# Mutations in a minibinder against Nonlabens thymidylate synthase

The starting design was a 66-residue minibinder that lay against thymidylate synthase from Nonlabens with one strand and one helix. All structures and binding effects described here were computed predictions, not measurements.

Target sequence: MLSITYYDLSYVELFVFPKYMIAQVKNGTILEPENNDELNKIAQRHFAGKNFVYISNRVFEYNVSPMTYIETSKISNLKGMVIVTNTEIGKKTAIFESKFYSKDFMVVSTVEDAINWAVHLLEKFE

Starting design: DEEEEVIIKEIPASEGLKSDNELTITIDVETDSGGKKTFIVFVPKGPKISDRTLNFLISIAKFLAQ

Structure prediction before any mutation:
């Protein structure tokens, strides 16, 4: 048995799994500091004291400021980020964004690959 | 054969969880080996989950069941 918690926020659909969370940011969203604060509070609620990975499944276009990645790099139990995108433009954008995140960062084309990478990454810290 | 049966059951908050606005969805996936994996989805803020979102959850459940 596996438990999943689903949040339908105004700017993102969030799927919280035991060791990772998958975010699907809604079309046209500009992630603002207050949105990031809400996401971090949810992550702390579910992952306090446990290592986890954040997976962004980019089904729509949205923007993330470089400062958001820098601040996200400071979350000690967040061990890595994965971007899921299957377009060349999306891959190039995600690779550029990776320069602002200081921990493990991966760009993949499927959610399945993201989950596999996340699980393997977390095994390194166990 | 791993696609034969996906059973989805919504459990009212009063029966599954302790929140008035909470909904619980159960997804049962039959594996290739004939076993069953159960996924419980908690929805803390309201009763509705779209068909697209449910299909996404089912696809992930099938992947994790293998």
């Amino acid at each position: 048995m596996l438990s999943i918690t689903y949040y339908d926020l105004s700017y993102v659909e969030l799927f919280v799994f035991p060791k990772y969370m998958i975010a699907q940011v809604k079309n046209g969203t500009i992630l603002e500091p207050e949105n990031n604060d809400e996401l971090n509070k949810i992550a702390q609620r579910h992952f306090a004291g446990k290592n986890f990975v954040y997976i962004s499944n980019r089904v729509f276009e949205y923007n993330v400021s470089p400062m958001t990645y820098i601040e996200t790099s400071k979350i000690s139990n967040l061990k890595g980020m994965v971007i899921v995108t299957n377009t060349e433009i999306g891959k190039k954008t995600a690779i550029f964004e990776s320069k602002f995140y200081s921990k493990d960062f991966m760009v993949v084309s499927t959610v399945e690959d993201a989950i596999n990478w996340a699980v393997h990454l977390l095994e390194k810290f166990e | 054969d791993e696609e034969e049966e996906v059973i989805i059951k919504e459990i009212p908050a009063s029966e599954g969880l302790k929140s008035d606005n909470e909904l619980t969805i159960t997804i049962d996936v039959e594996t290739d080996s004939g076993g069953k994996k159960t996924f419980i989805v908690f929805v803390p803020k309201g009763p509705k989950i779209s068909d697209r979102t449910l299909n996404f959850l089912i696809s992930i459940a099938k992947f994790l069941a293998q």

The binder's third strand ran alongside the target's N-terminal strand, with binder T38, I40 and F42 forming backbone hydrogen bonds to target L2, I4 and Y6. Binder I49, in the following loop, rested against target Y6. The binder helix laid T53, F56, L57, I60, F63 and L64 across a largely hydrophobic surface that included target F15, F17, I22, V111 and I115.

## V41Q

The V41Q candidate was built from the starting design and was predicted to be the weaker binder. Binder V41 had touched target I4, whereas the polar glutamine found no lasting partner. The binder also moved, giving up contacts with target M1 and L2 while its N21 and E22 reached target D8, T5 and Y7. With so much rearranged, the cost could not be traced to one contact.

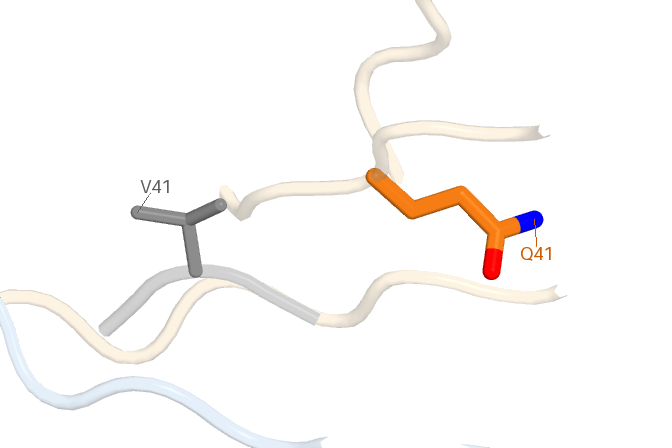
V41Q with the old binder laid onto the new pose, the old side chain gray and the new one orange; target residues, blue in close-ups, are too distant to appear here. These views use one predicted model apiece and draw its polar contacts as dashes; the description keeps to bonds found in a majority of the models.

## F56Q/F63L

Owing to F56Q/F63L, the modelled complex weakened. On the binder helix, F56 had lain against target F15, I22, Q24 and V111, but glutamine offered only a hydrogen bond to Q24. Binder L63 kept target E112 and lost I115. Binder I60 also lost target V111 and I115, although binder L64 picked up I115. Reduced hydrophobic cover was a plausible cause, but the two mutations were not separated.

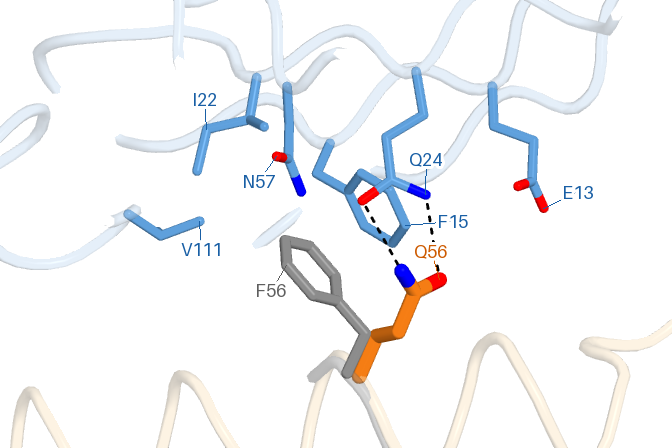
F56Q among target E13, F15, I22, Q24, N57 and V111.

## P44K

P44K amounted to a neutral mutation for predicted binding. At the end of the binder's third strand, lysine touched target T5 and Y7 as proline had. Unlike proline, it has a backbone amide hydrogen to donate, and a backbone hydrogen bond to target Y6 appeared. This brought no evident gain, and the starting design was retained.

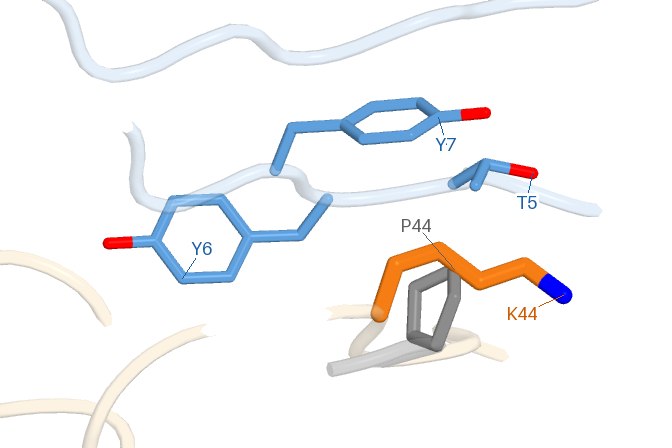
P44K beside target T5, Y6 and Y7.

## T53P/L57I

Built from the starting design, the T53P/L57I candidate was the stronger binder in the prediction. Near the start of the binder helix, P53 kept threonine's contacts with target Y6 and F15 but lost its hydrogen bond to target E13. Binder I57 met target I4 and F15 as leucine had, while binder V41 lost touch with I4.

The contacts did not explain the gain. Proline may have steadied the start of the helix, or either new side chain may have fitted the nonpolar surface more closely. Both were carried forward in the best design so far.

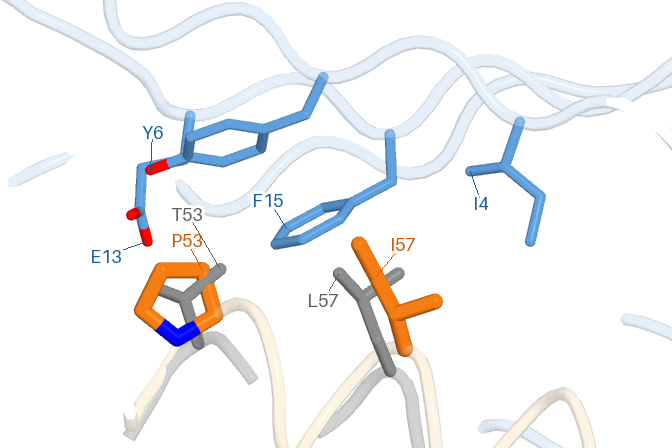
T53P and L57I with target I4, Y6, E13 and F15.

## F63I/L64F

With F63I/L64F, the predicted complex weakened greatly. At the far end of the binder helix, I63 still touched target E112 but no longer reached I115. Binder L64 had rested on target F17, whereas the larger phenylalanine met target L2 instead. The ring may have been too bulky for the leucine's site, although this candidate alone could not assign the loss to either mutation.

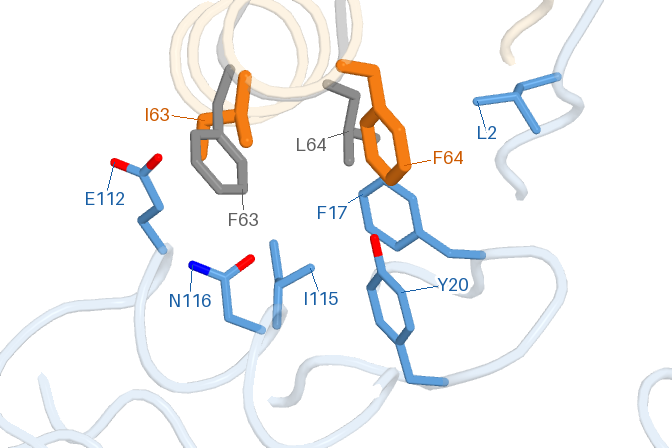
F63I and L64F near target L2, F17, Y20, E112, I115 and N116.

## F39I/F63E

F39I/F63E was a large downgrade to computed binding. In the binder's third strand, I39 retained phenylalanine's contacts with target L2 and I4. On the helix, binder E63 lost target I115 and placed a negative charge close to target E112. Repulsion between the carboxylates probably contributed, though the strand mutation could have added a cost of its own.

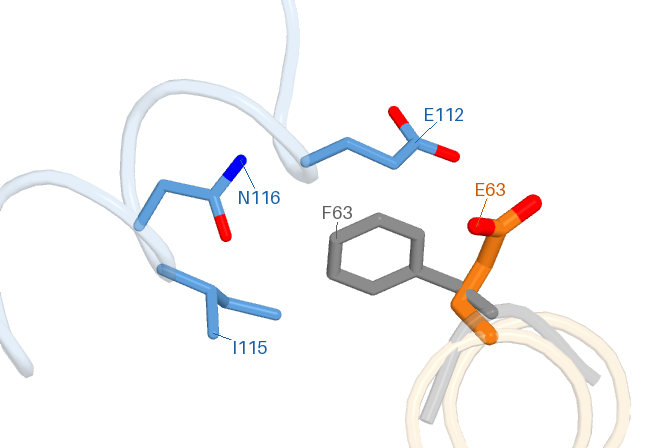
F63E facing target E112, I115 and N116.

## F42Y/R52K

The F42Y/R52K candidate, made from the best design so far, was predicted to bind neither more strongly nor more weakly. Binder Y42 preserved the side-chain contacts with target S3 and T5 and the backbone bonds to target I4 and Y6. On the helix, binder R52 had formed a salt bridge with target E13, which lysine did not maintain despite its similar charge. The bridge therefore appeared to add little, and neither mutation was kept.

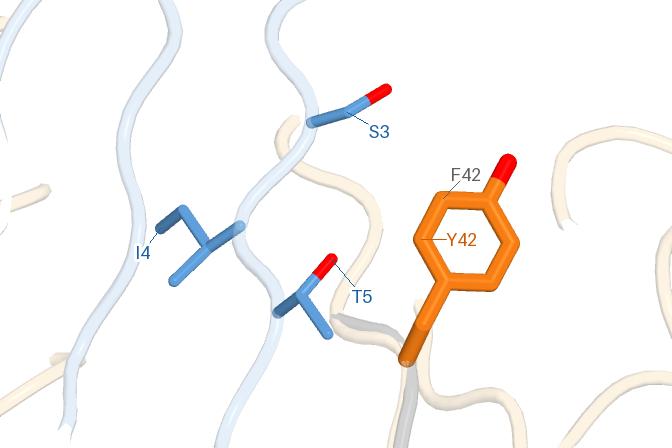
F42Y alongside target S3, I4 and T5.

## F63I

With F63I alone, the modelled complex held about as well as before. The smaller side chain again kept target E112 and lost I115, so the ring's reach to I115 seemed dispensable. This pointed to L64F, alone or in combination with F63I, as the source of that earlier pair's large loss. Binder F63 was retained.

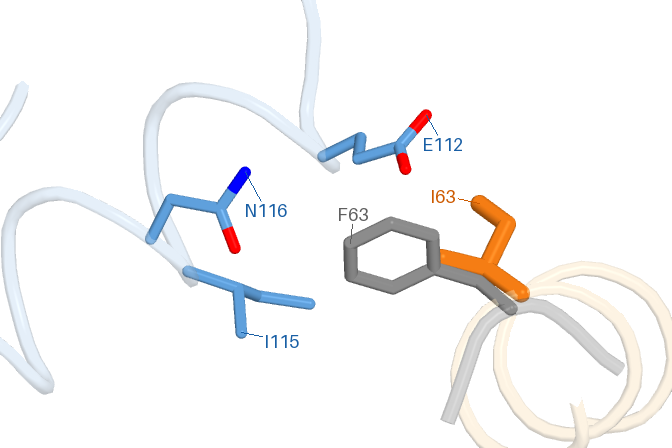
F63I next to target E112, I115 and N116.

## F56H

F56H was a severe downgrade to predicted binding. Binder F56 had nestled among target F15, I22 and V111, but histidine held no consistent contact there. The binder changed position, and its I57 came away from target I4. Histidine is aromatic but smaller and much more polar than phenylalanine, which suggested that this patch needed a hydrophobic group and that a ring alone was not enough.

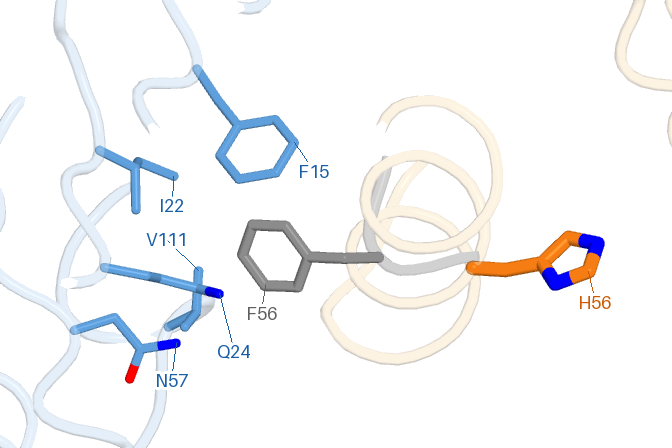
F56H with target F15, I22, Q24, N57 and V111.

## F39I

The F39I candidate was built from the best design so far and was computed to be the weaker binder. Both side chains touched target L2 and I4, so the contact partners did not account for the loss. The short, branched isoleucine may have covered them less fully than the broad ring. The loss was smaller than with F39I/F63E, which supported a separate penalty for glutamate at binder position 63.

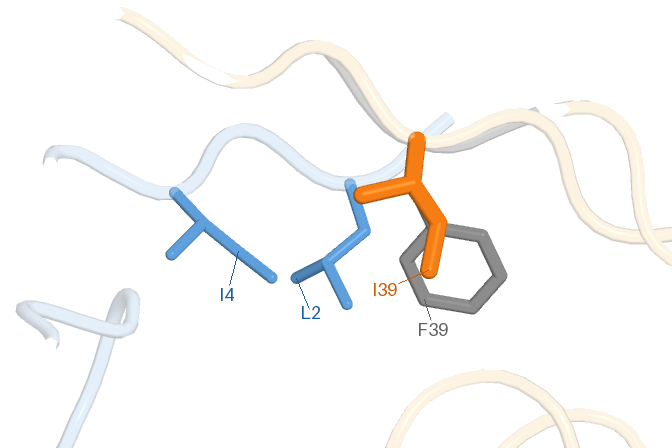
F39I against target L2 and I4.

## I49R

Owing to I49R, the predicted complex weakened sharply. Binder I49, in the loop before the helix, had leaned on target Y6, whereas arginine settled on no target residue. Binder V41 regained its contact with target I4, but this did not compensate. A compact nonpolar side chain probably suited the tyrosine ring better than a long, flexible, charged one.

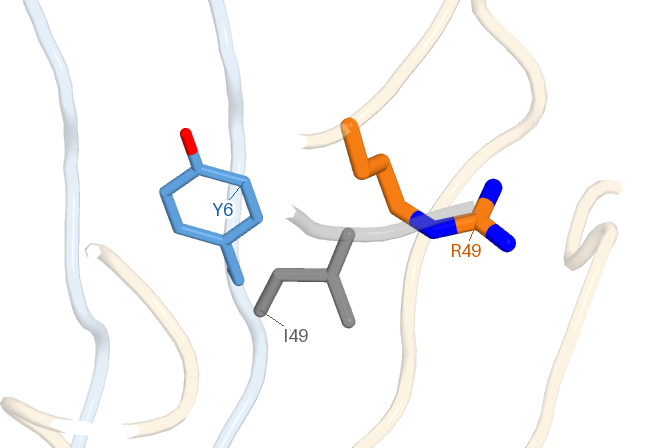
I49R near target Y6.

## G34K

G34K was an upgrade to predicted binding and joined T53P/L57I in the best design so far. Neither glycine nor lysine at this binder loop position made a persistent target contact, yet the binder adopted a different pose. Its third strand lost the backbone bond from T38 to target L2, along with the contacts of F39 with target L2 and I4. The second strand now lay along the target, with binder E22 touching target T5 and hydrogen bonding to Y7, and neighbouring binder N21 bonding to the backbone of target D8.

Replacing a flexible glycine may have changed the loop's preferred shape and so favored this arrangement. V41Q had produced some of the same contact changes with the opposite outcome, however, so movement alone did not explain the gain.

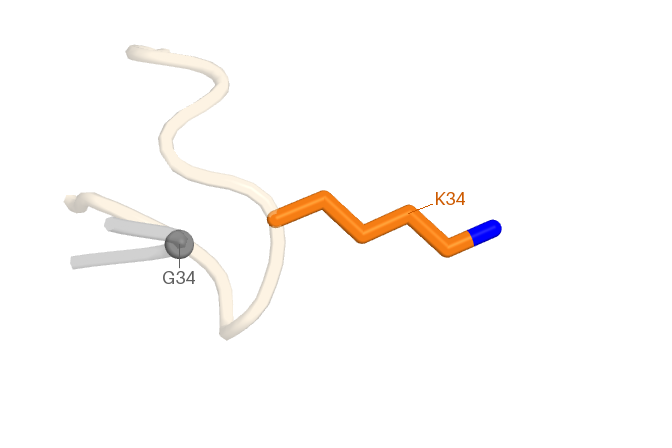
G34K with the old binder laid onto the new pose and no target residue near enough to be drawn.

## R52N

Made from the new best design so far, the R52N candidate was neither stronger nor weaker in predicted binding. The short, neutral asparagine gave up binder R52's salt bridge to target E13 and formed nothing lasting in its place. As with lysine, the bridge seemed expendable, perhaps because water competes well for charged groups at a protein surface. Arginine was retained.

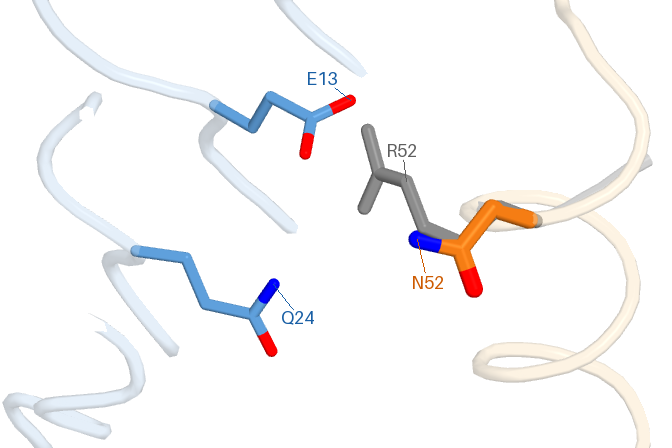
R52N with target E13 and Q24.

## R52Y

After R52Y, the computed complex remained about as strong as before. Tyrosine exchanged the salt bridge to target E13 for a hydrogen bond and side-chain contact with target Q24. Elsewhere, binder N21 settled against target D8, and binder T26 hydrogen bonded to target S3. These added contacts gave no net advantage, and the mutation was not kept.

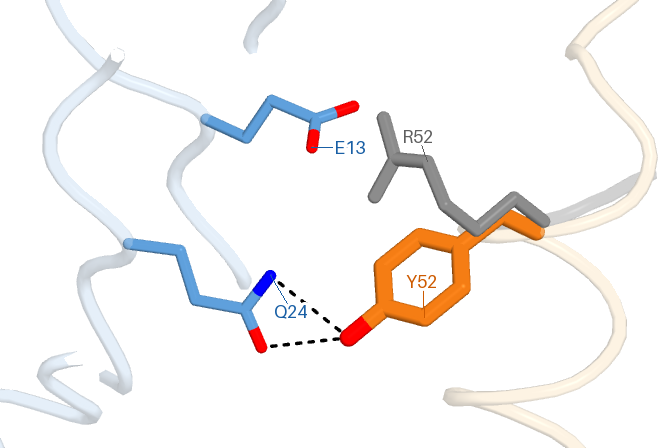
R52Y beside target E13 and Q24.

## D28I

D28I was neutral for predicted binding and was not carried forward. In the binder's second strand, aspartate and isoleucine both touched target M1. A nonpolar side chain might seem the better match for methionine, but chain ends are often mobile and exposed, which may have left little to gain.

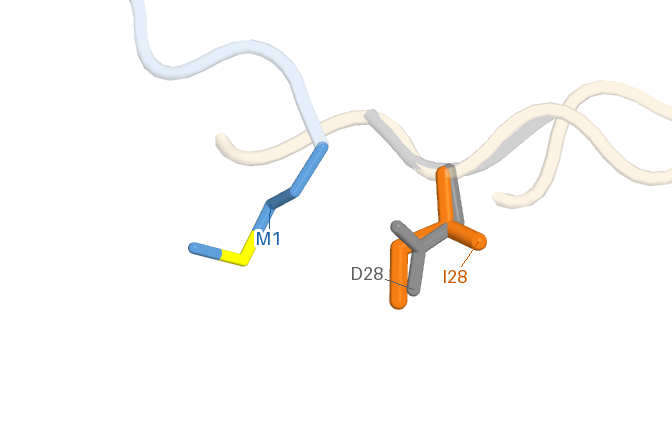
D28I next to target M1.

## I25Y/F56N

The I25Y/F56N candidate was derived from the best design so far and was predicted to bind more weakly. In the second strand, binder Y25 kept the backbone bond to target I4 and reached target Y6, which binder L23 ceased to touch. Binder N21 gained a contact with target D8. On the helix, binder N56 retained target F15 but lost I22 and V111. The result agreed with the other polar replacements of F56, although the effect of I25Y was not isolated.

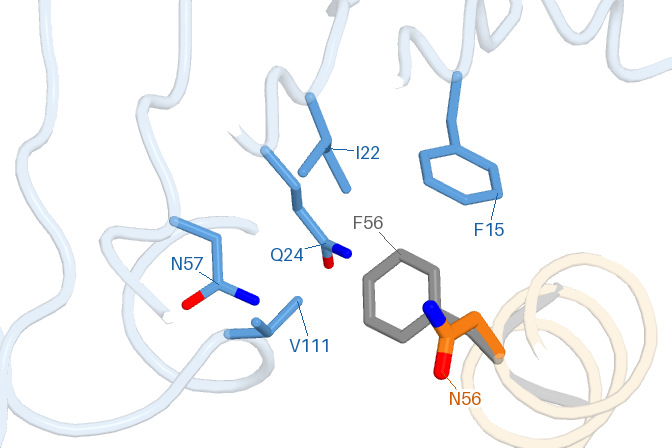
F56N among target F15, I22, Q24, N57 and V111.

## P47A

Owing to P47A, the modelled complex strengthened, and this candidate became the best design so far. The position lay in the loop between the binder's third strand and helix, where neither proline nor alanine engaged the target consistently. Binder N21 gained a contact with target D8, while binder E22 lost its contact with target T5. These small changes offered no clear explanation, but releasing proline's backbone constraint may have let the strand and helix settle more comfortably.

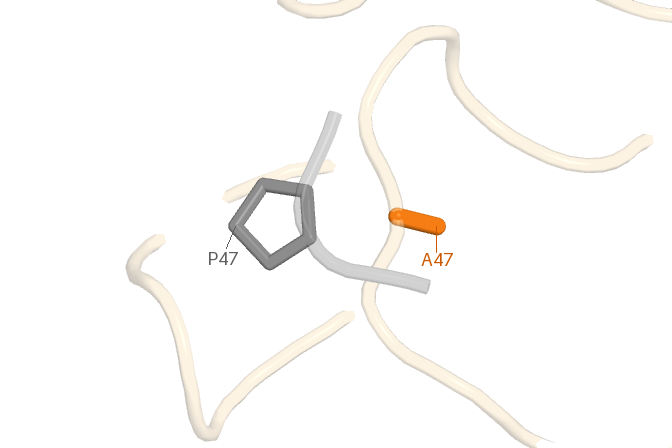
P47A, with no target residue close enough to be shown.

## E22S/R52V

E22S/R52V was a major downgrade to expected binding and was not kept. In the second strand, binder E22 had lain against target Y7, hydrogen bonded to it and formed a salt bridge with target R45. Serine still touched Y7 but made neither polar interaction, and binder D20 took over both. Binder N21 lost its backbone bond and other contact with target D8, and binder L23 came off the side of target Y6. On the helix, binder V52 lost the bridge to target E13 and only grazed Y6.

Because other replacements of R52 had been tolerated, E22S was the likelier cause, perhaps because recruiting D20 distorted the strand pairing. Valine is a poor helix former and was not tested alone, so it may also have contributed.

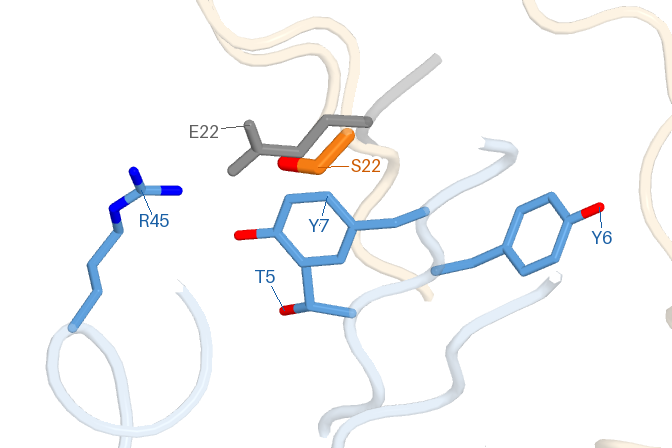
E22S with target T5, Y6, Y7 and R45.

## The final design: G34K/P47A/T53P/L57I

The best design overall carried G34K/P47A/T53P/L57I. Its predicted binding was far better than that of the starting design, and its interface was modelled with confidence.

Final design: DEEEEVIIKEIPASEGLKSDNELTITIDVETDSKGKKTFIVFVPKGAKISDRPLNFIISIAKFLAQ

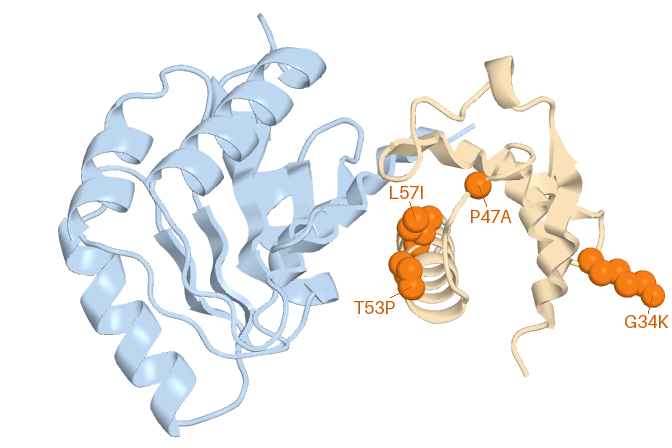
The whole final complex, with the target pale blue, the binder pale orange and the side chains that differ from the start as orange spheres.

## What the predictions favored

The predictions favored a binder that paired a strand with the target's N-terminal strand and covered the adjacent hydrophobic surface with a helix. In the final pose, binder N21, L23, I25 and I27 made backbone bonds to target D8, Y6, I4 and L2, respectively. A long acidic side chain at binder position 22 appeared well suited to target Y7 and R45.

The hydrophobic surface was best served by phenylalanine at binder position 56, against target F15, I22 and V111, and isoleucine at binder position 49, against target Y6. Binder P53 and I57, favored as a pair, covered target Y6, F15 and I4, while binder I60 covered target F17, V111 and I115. Binder position 63 accepted phenylalanine or isoleucine, and positions 28 and 52 tolerated quite different chemistry. In the binder loops, K34 and A47 improved predicted binding without lasting target contacts of their own.

The predictions disfavored candidates with polar residues at binder position 56, arginine at 49, or a negative charge at 63 beside target E112. In the earlier pose, they also disfavored isoleucine at binder position 39, glutamine at 41 and, probably, a bulky ring at 64. Preserving hydrophobic cover and strand pairing appeared to matter more than adding hydrogen bonds around them.